The target was the ribonuclease VapC from Bifidobacterium: MRRPVILDTNVVSEAMSPSPNPNVVDWLISTPVDRLHLTTITVGELLFGVALLPEGQRKRTYCETIARTMEYYQNRTFAFDAAAVIAYADIRAKRQRMGRPVSTQDAQIAAIARANGCAVATRNIKDFEDADVPLINPWDPPASSRTTSPTGRAGSSRR

The starting design was a 64-residue minibinder: MSEFFEKAYKFAKKAFKDDPDNPLYQQFMKLFELVKNSPKDNKFVLQLFFLFFLPLLDEVRKKK

Predicted starting complex, target first:
Amino acid sequence: MRRPVILDTNVVSEAMSPSPNPNVVDWLISTPVDRLHLTTITVGELLFGVALLPEGQRKRTYCETIARTMEYYQNRTFAFDAAAVIAYADIRAKRQRMGRPVSTQDAQIAAIARANGCAVATRNIKDFEDADVPLINPWDPPASSRTTSPTGRAGSSRR
Amino acid sequence: MSEFFEKAYKFAKKAFKDDPDNPLYQQFMKLFELVKNSPKDNKFVLQLFFLFFLPLLDEVRKKK
């Protein structure tokens, strides 16, 4: 079974920036969709952003789009539930004892990932290193996924 | 405007040329017009646009 990956909103935001890192875009497009997961933390952020909008047709359309998106991800969205709460307390206490506190949101995301056997896709590897969760940095993918230059002794001419 | 935003629009129009009443495509086009007219710094709308584009892309891949 392929490991589920939780998307942090910062990864999605990079893809939509004016000059996105091509590694991030390539990773998002090439990753099988059934592997990509959300959290209720992420859904809450999207709902908050829409709640700030003035009443009107624009807000209604965003609400419809969120509802449709939640329907699509309904079996790939993890809640901050009882199992995650236990992991959250452990993660946050460990970081506090180390003198390297983590944000509440990051601790919640890491806890959800640990409770559900997920990896987290993030730029900020250091914010998650002590949470016992596999990490993916789409900005700097693993060496095994890079293309080796032909001048690096790779290629058909090496028989 | 993001280069990805314009590419996504062209992709969707081409992919659903023969199925313009597809519900995912229709919702995507509503969202595209909304994003096109939104303030540049509304990151929540941009995040939603991309998250909704993934279902659209999946729909096209399933037809192949």

The site was mostly helical. On one side, target Val12, Ala15, Met16, Leu28 and Ile29 formed a hydrophobic patch. On the other lay target Leu46, Gly49, Tyr62, Thr65 and Ile66, bordered by the charged Arg58, Glu64 and Arg68. The binder's third helix made most of the contacts, flanked by its other two helices. All structures and binding effects described here were computed, and none was measured in a laboratory.

The first design carried p.Gln47Ile in the binder's third helix, where glutamine had touched target Thr9 and Val12 and hydrogen-bonded to Ser13. It scored level with the start, which remained the current lead. Isoleucine lost the hydrogen bond but reached target Leu46, perhaps an even exchange.

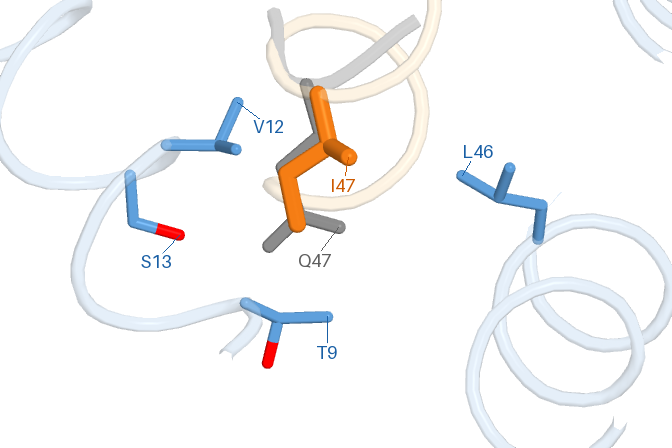
Binder p.Gln47Ile, with the old side chain in gray, the new in orange, and target Thr9, Val12, Ser13 and Leu46 in blue. In every panel, a dashed line is a polar contact in that particular model; the text follows the consensus of the predictions, so the two can differ.

In the same helix, p.Phe44Ile replaced a ring that lay against target Glu45 and Gly49. Predicted affinity was lower, and the mutation was dropped. The binder could not be placed reliably, so any reason is tentative, but a flat ring may suit the shallow surface over a glycine better than a branched chain.

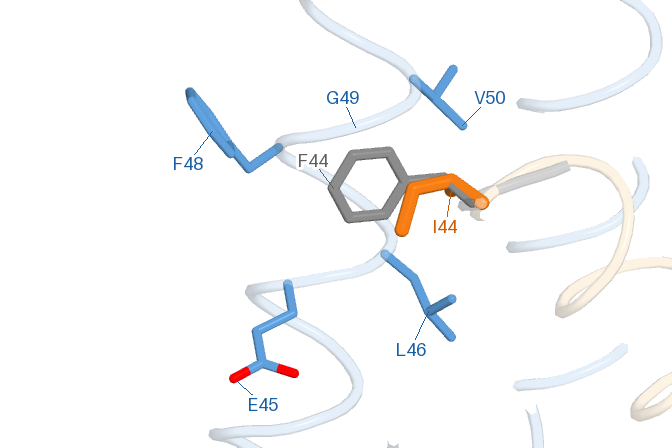
Binder p.Phe44Ile with target Glu45, Leu46, Phe48, Gly49 and Val50.

The mutation p.Phe44Tyr added a hydroxyl to that same ring beside target Glu45 and Gly49. It was predicted to be tolerated, without displacing the current lead. Tyrosine kept both contacts and added target Phe48, consistent with a preference for an aromatic residue.

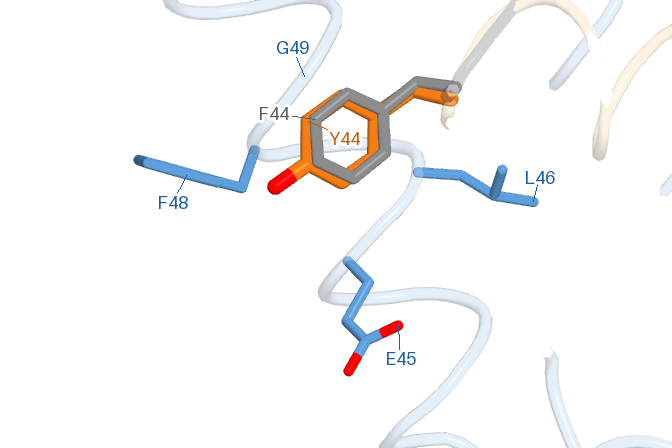
Binder p.Phe44Tyr with target Glu45, Leu46, Phe48 and Gly49.

Next, p.Phe53Tyr altered a third-helix residue with no consistent target partner. Predicted affinity hardly moved, and the current lead stayed. Tyrosine found no lasting contact either, which probably explains the indifference.

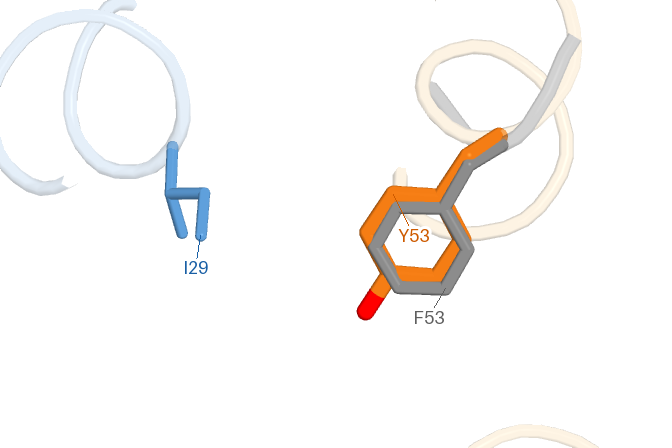
Binder p.Phe53Tyr with target Ile29.

In the second helix, p.Leu24Glu changed a leucine that only grazed target Arg68. The design scored alongside the current lead and was not kept. Glutamate formed a salt bridge with that arginine, but such pairs often do little more than repay the cost of shedding water.

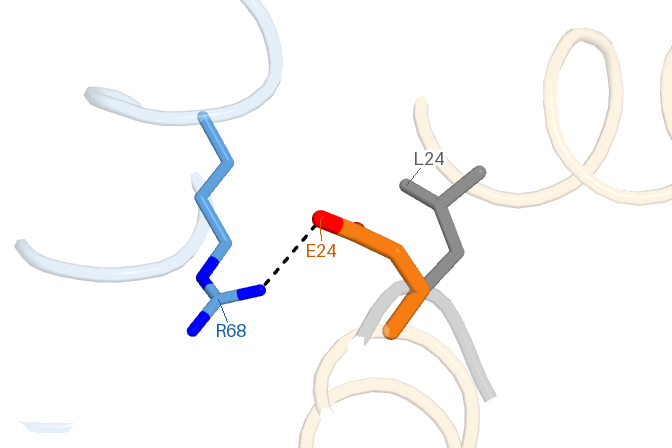
Binder p.Leu24Glu with target Arg68.

The mutation p.Val45Ala shortened a third-helix residue resting on target Tyr62. The modelled interface improved, and this became the current lead. Alanine still touched the tyrosine, while binder Phe44 left target Glu45 and gained Val50, Leu53 and Tyr62. A smaller neighbour apparently let the ring settle into more hydrophobic surroundings.

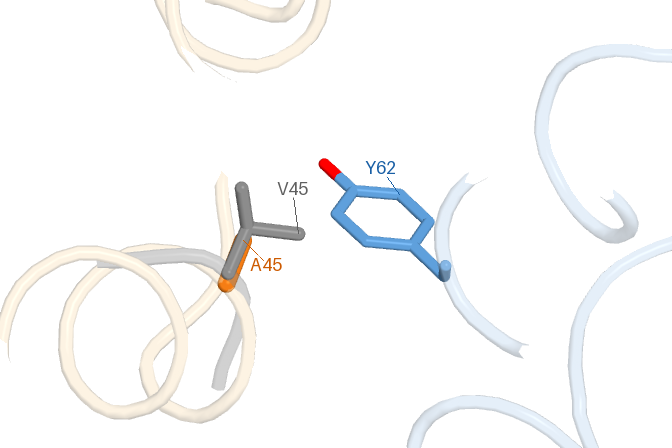
Binder p.Val45Ala with target Tyr62.

The next design combined p.Ser38Asn/p.Leu48Met/p.Leu54Gln. Binder Ser38, in a loop, had brushed target Arg58 and Tyr62. In the third helix, Leu48 had packed against target Thr65 and Ile66, and Leu54 had skirted target residues including Leu28 and Val33. This was a poorer predicted binder and was discarded. Asparagine met target Arg58, methionine added target Leu46 and Tyr62, and glutamine touched target Val33, but binder Phe4 and Phe50 lost target Ile29. A polar amide beside the hydrophobic patch may have been costly, although no mutation was tested alone.

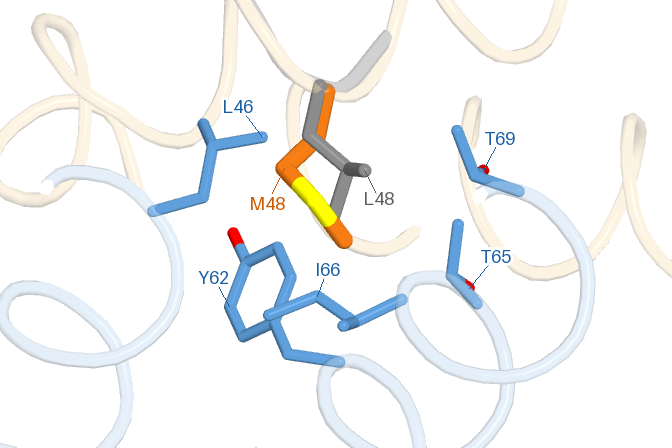
Binder p.Leu48Met with target Leu46, Tyr62, Thr65, Ile66 and Thr69.

In the second helix, p.Leu34Ile reshaped a side chain lying against target Arg58, Thr61 and Tyr62. Predicted affinity was higher, and the mutation was carried forward. Isoleucine kept the same partners. Elsewhere, binder Ser2 and Gln27 gained hydrogen bonds to the backbone of target Ser17 and Thr61, respectively, and binder Asp41 met target Arg58, suggesting that the binder as a whole sat better.

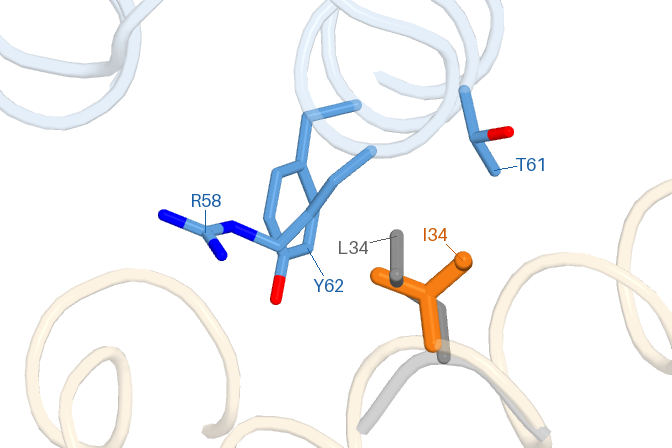
Binder p.Leu34Ile with target Arg58, Thr61 and Tyr62.

The same helix then received p.Pro23Gln/p.Lys30Gln/p.Leu31His. Proline had lightly touched target Arg68, lysine had formed a salt bridge with target Glu64, and leucine had rested on target Tyr62 and Thr65. The design scored far below the current lead and was set aside. No reliable bound arrangement emerged. Placing a polar histidine in a packed position was one plausible cause, but the three effects could not be separated.

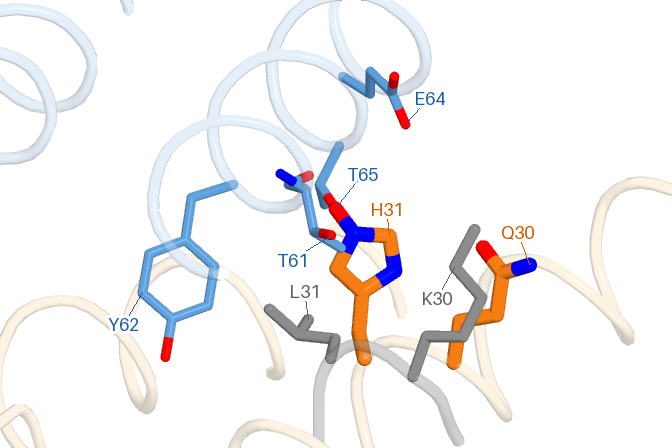
Binder p.Lys30Gln/p.Leu31His with target Thr61, Tyr62, Glu64 and Thr65.

With p.Phe5His/p.Asp41Phe, the binder changed a first-helix ring on target Met16 and a loop aspartate that made a salt bridge with target Arg58 and a hydrogen bond to Tyr62. The modelled interface deteriorated sharply, and neither mutation was kept. Histidine still touched target Met16, but the new phenylalanine lay against target Pro18, away from the aspartate's partners. Losing the loop's polar anchor may have let the binder shift, though the histidine could also have contributed.

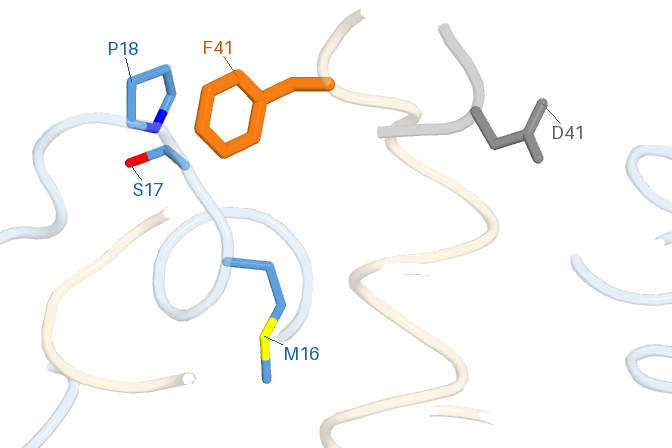
Binder p.Asp41Phe, with the old binder laid onto the new pose, beside target Met16, Ser17 and Pro18.

The pair p.Ile34Ala/p.Ser38His changed the isoleucine on target Arg58, Thr61 and Tyr62, and the loop serine that just reached target Arg58 and Tyr62. It was predicted to be advantageous and gave the new current lead. Alanine kept target Thr61 and Tyr62 but released Arg58, which histidine now lay against and hydrogen-bonded. The smaller residue may have made room for the larger, although neither was tried separately.

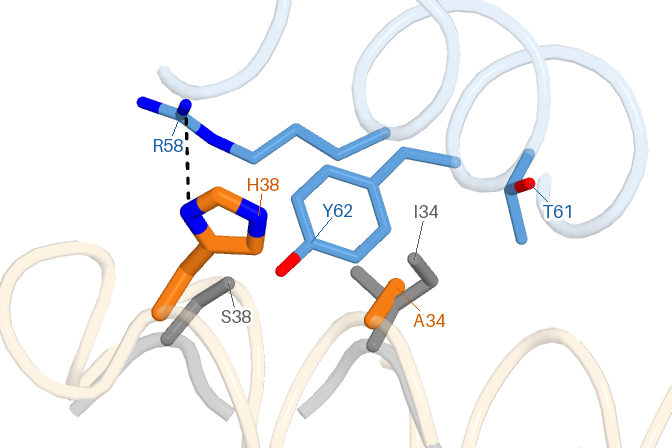
Binder p.Ile34Ala/p.Ser38His with target Arg58, Thr61 and Tyr62.

Then p.Phe5Leu/p.His38Glu replaced the ring on target Met16 and the histidine on target Arg58. Predicted affinity was lower, so the current lead stood. Leucine retained target Met16, and glutamate formed a salt bridge with target Arg58 and a hydrogen bond to Tyr62. Binder Asp41 lost those very interactions, suggesting that the two carboxylates competed for the same partners. A cost from the leucine could not be excluded.

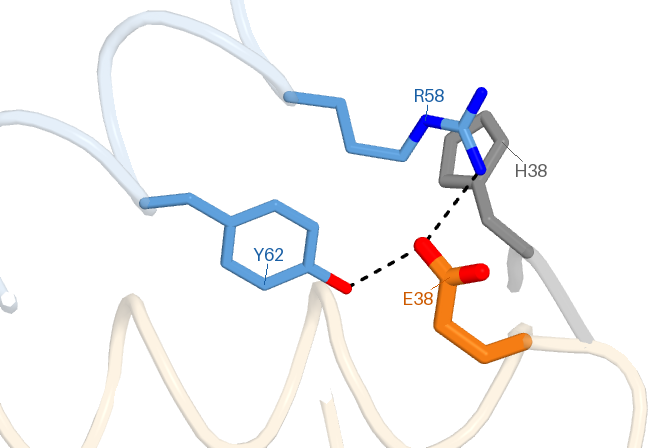
Binder p.His38Glu with target Arg58 and Tyr62.

Another design carried p.Lys30Ala/p.Gln47Ile/p.Phe50Val. Lysine had paired with target Glu64, glutamine had contacted target Thr9, Val12 and Ser13, and the third-helix phenylalanine had covered target Val12, Ala15, Met16 and Leu28. It scored above the current lead and replaced it. Alanine gave up the salt bridge, isoleucine added target Leu46, and valine kept only target Val12 and Met16. Binder Phe4, Phe44 and Leu51 gained target Ala15, Leu46 and Val12, respectively, so removing bulk may have allowed closer packing. Since p.Gln47Ile alone had been neutral earlier, the gain probably depended on its companions or on the changed background.

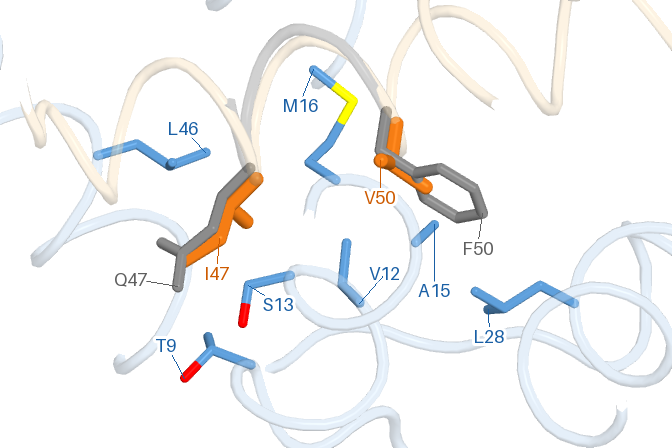
Binder p.Gln47Ile/p.Phe50Val with target Thr9, Val12, Ser13, Ala15, Met16, Leu28 and Leu46.

Farther along the third helix, p.Pro55Ala replaced a proline touching target Tyr72 and Tyr73. Predicted affinity was essentially unchanged, and proline stayed. Alanine touched only target Tyr72, and its greater helix propensity may have offset the lost packing.

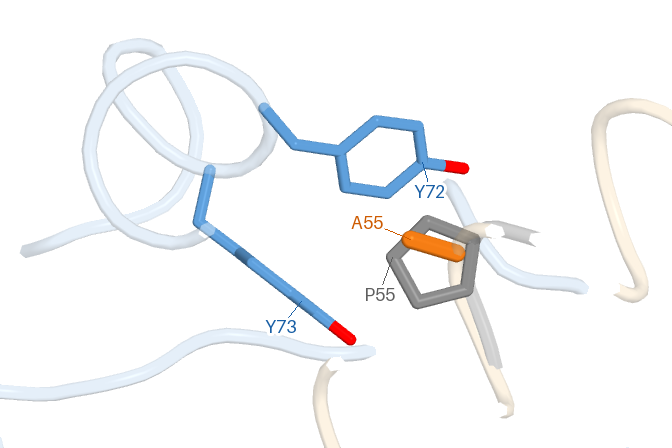
Binder p.Pro55Ala with target Tyr72 and Tyr73.

The mutation p.Phe5Met exchanged the ring on target Met16 for a flexible chain. It was predicted to be tolerated but was not adopted. Methionine preserved the contact, suggesting that this position did not require an aromatic residue.

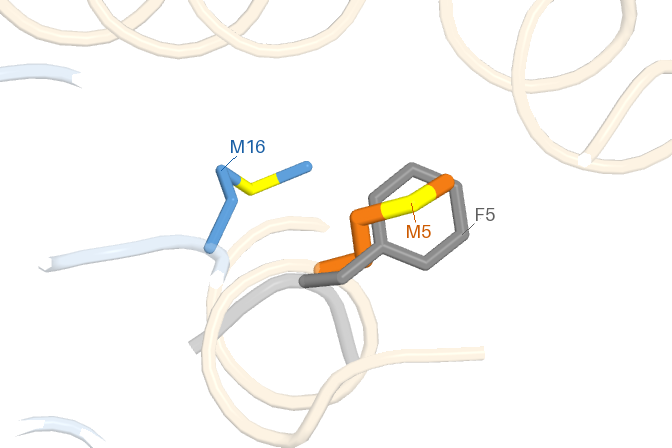
Binder p.Phe5Met with target Met16.

In p.Pro23Glu/p.Val50Lys, charges replaced the proline grazing target Arg68 and the valine on target Val12 and Met16. The result was a far poorer predicted binder, which was discarded. Glutamate formed a salt bridge with target Arg68, while lysine lay among target Val12, Met16 and Leu28. Burying an unpaired charge in that hydrophobic patch was the likeliest cause, though it was not tested alone.

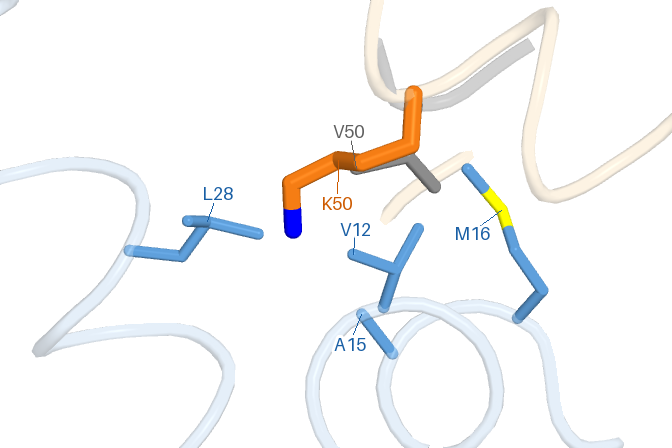
Binder p.Val50Lys with target Val12, Ala15, Met16 and Leu28.

The combination p.Ser2Thr/p.Ala12Leu/p.Leu57Ala altered three separate regions. The loop serine had touched target Met16 and hydrogen-bonded to the backbone of Ala15, the first-helix alanine had no regular partner, and the third-helix leucine had rested on target Ile29. The set was predicted to be damaging and was not kept. Threonine held target Met16 without the hydrogen bond, neither Leu12 nor Ala57 of the binder made steady contact, and binder Leu54 also lost target Ile29. These losses together may explain the decline.

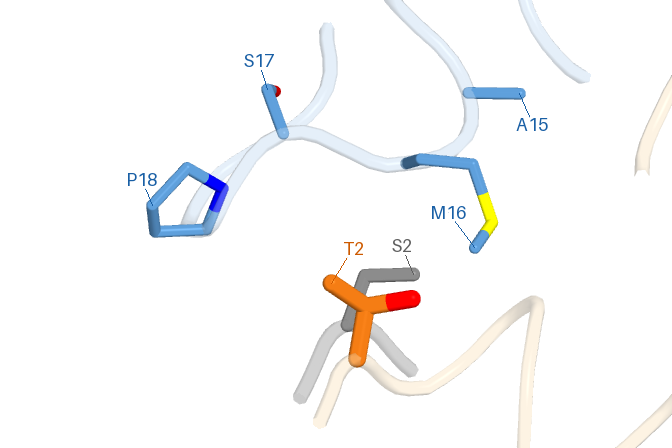
Binder p.Ser2Thr with target Ala15, Met16, Ser17 and Pro18.

The best design overall therefore carried p.Lys30Ala/p.Leu34Ala/p.Ser38His/p.Val45Ala/p.Gln47Ile/p.Phe50Val. It scored far above the start, and its interface was predicted with confidence.

Its sequence was: MSEFFEKAYKFAKKAFKDDPDNPLYQQFMALFEAVKNHPKDNKFALILFVLFFLPLLDEVRKKK

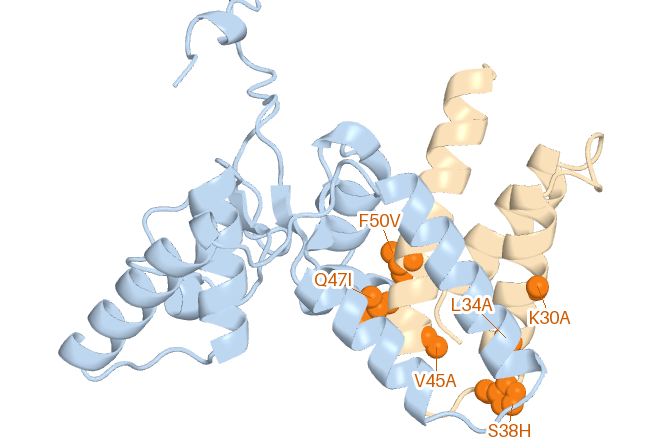
The final complex, with the target in pale blue, the binder in pale orange, and side chains that differ from the start as orange spheres.

Against this target, the predictions favored a hydrophobic third helix, with binder positions 44, 47, 48, 50 and 51 at the centre of the interface. They preferred an aromatic ring at 44 beside a small residue at 45 and, in combination with other changes, alanine at 34, isoleucine at 47 and valine at 50. On the flanks, binder Leu31 covered target Tyr62 and Thr65, and either phenylalanine or methionine at binder position 5 suited target Met16. Target Arg58 was best served by binder His38, with Asp41 retained.

The poorer predicted binders suggested what to avoid, mostly on the evidence of combined mutations: charged or polar residues at binder positions 31, 50 and 54, a second carboxylate competing with binder Asp41, and loss of that aspartate, the ring at 44 or the packing on target Ile29. No design that introduced a glutamate to a target arginine scored above the current lead, whereas several that trimmed a hydrophobic side chain did, probably because neighbouring residues could then fit more closely.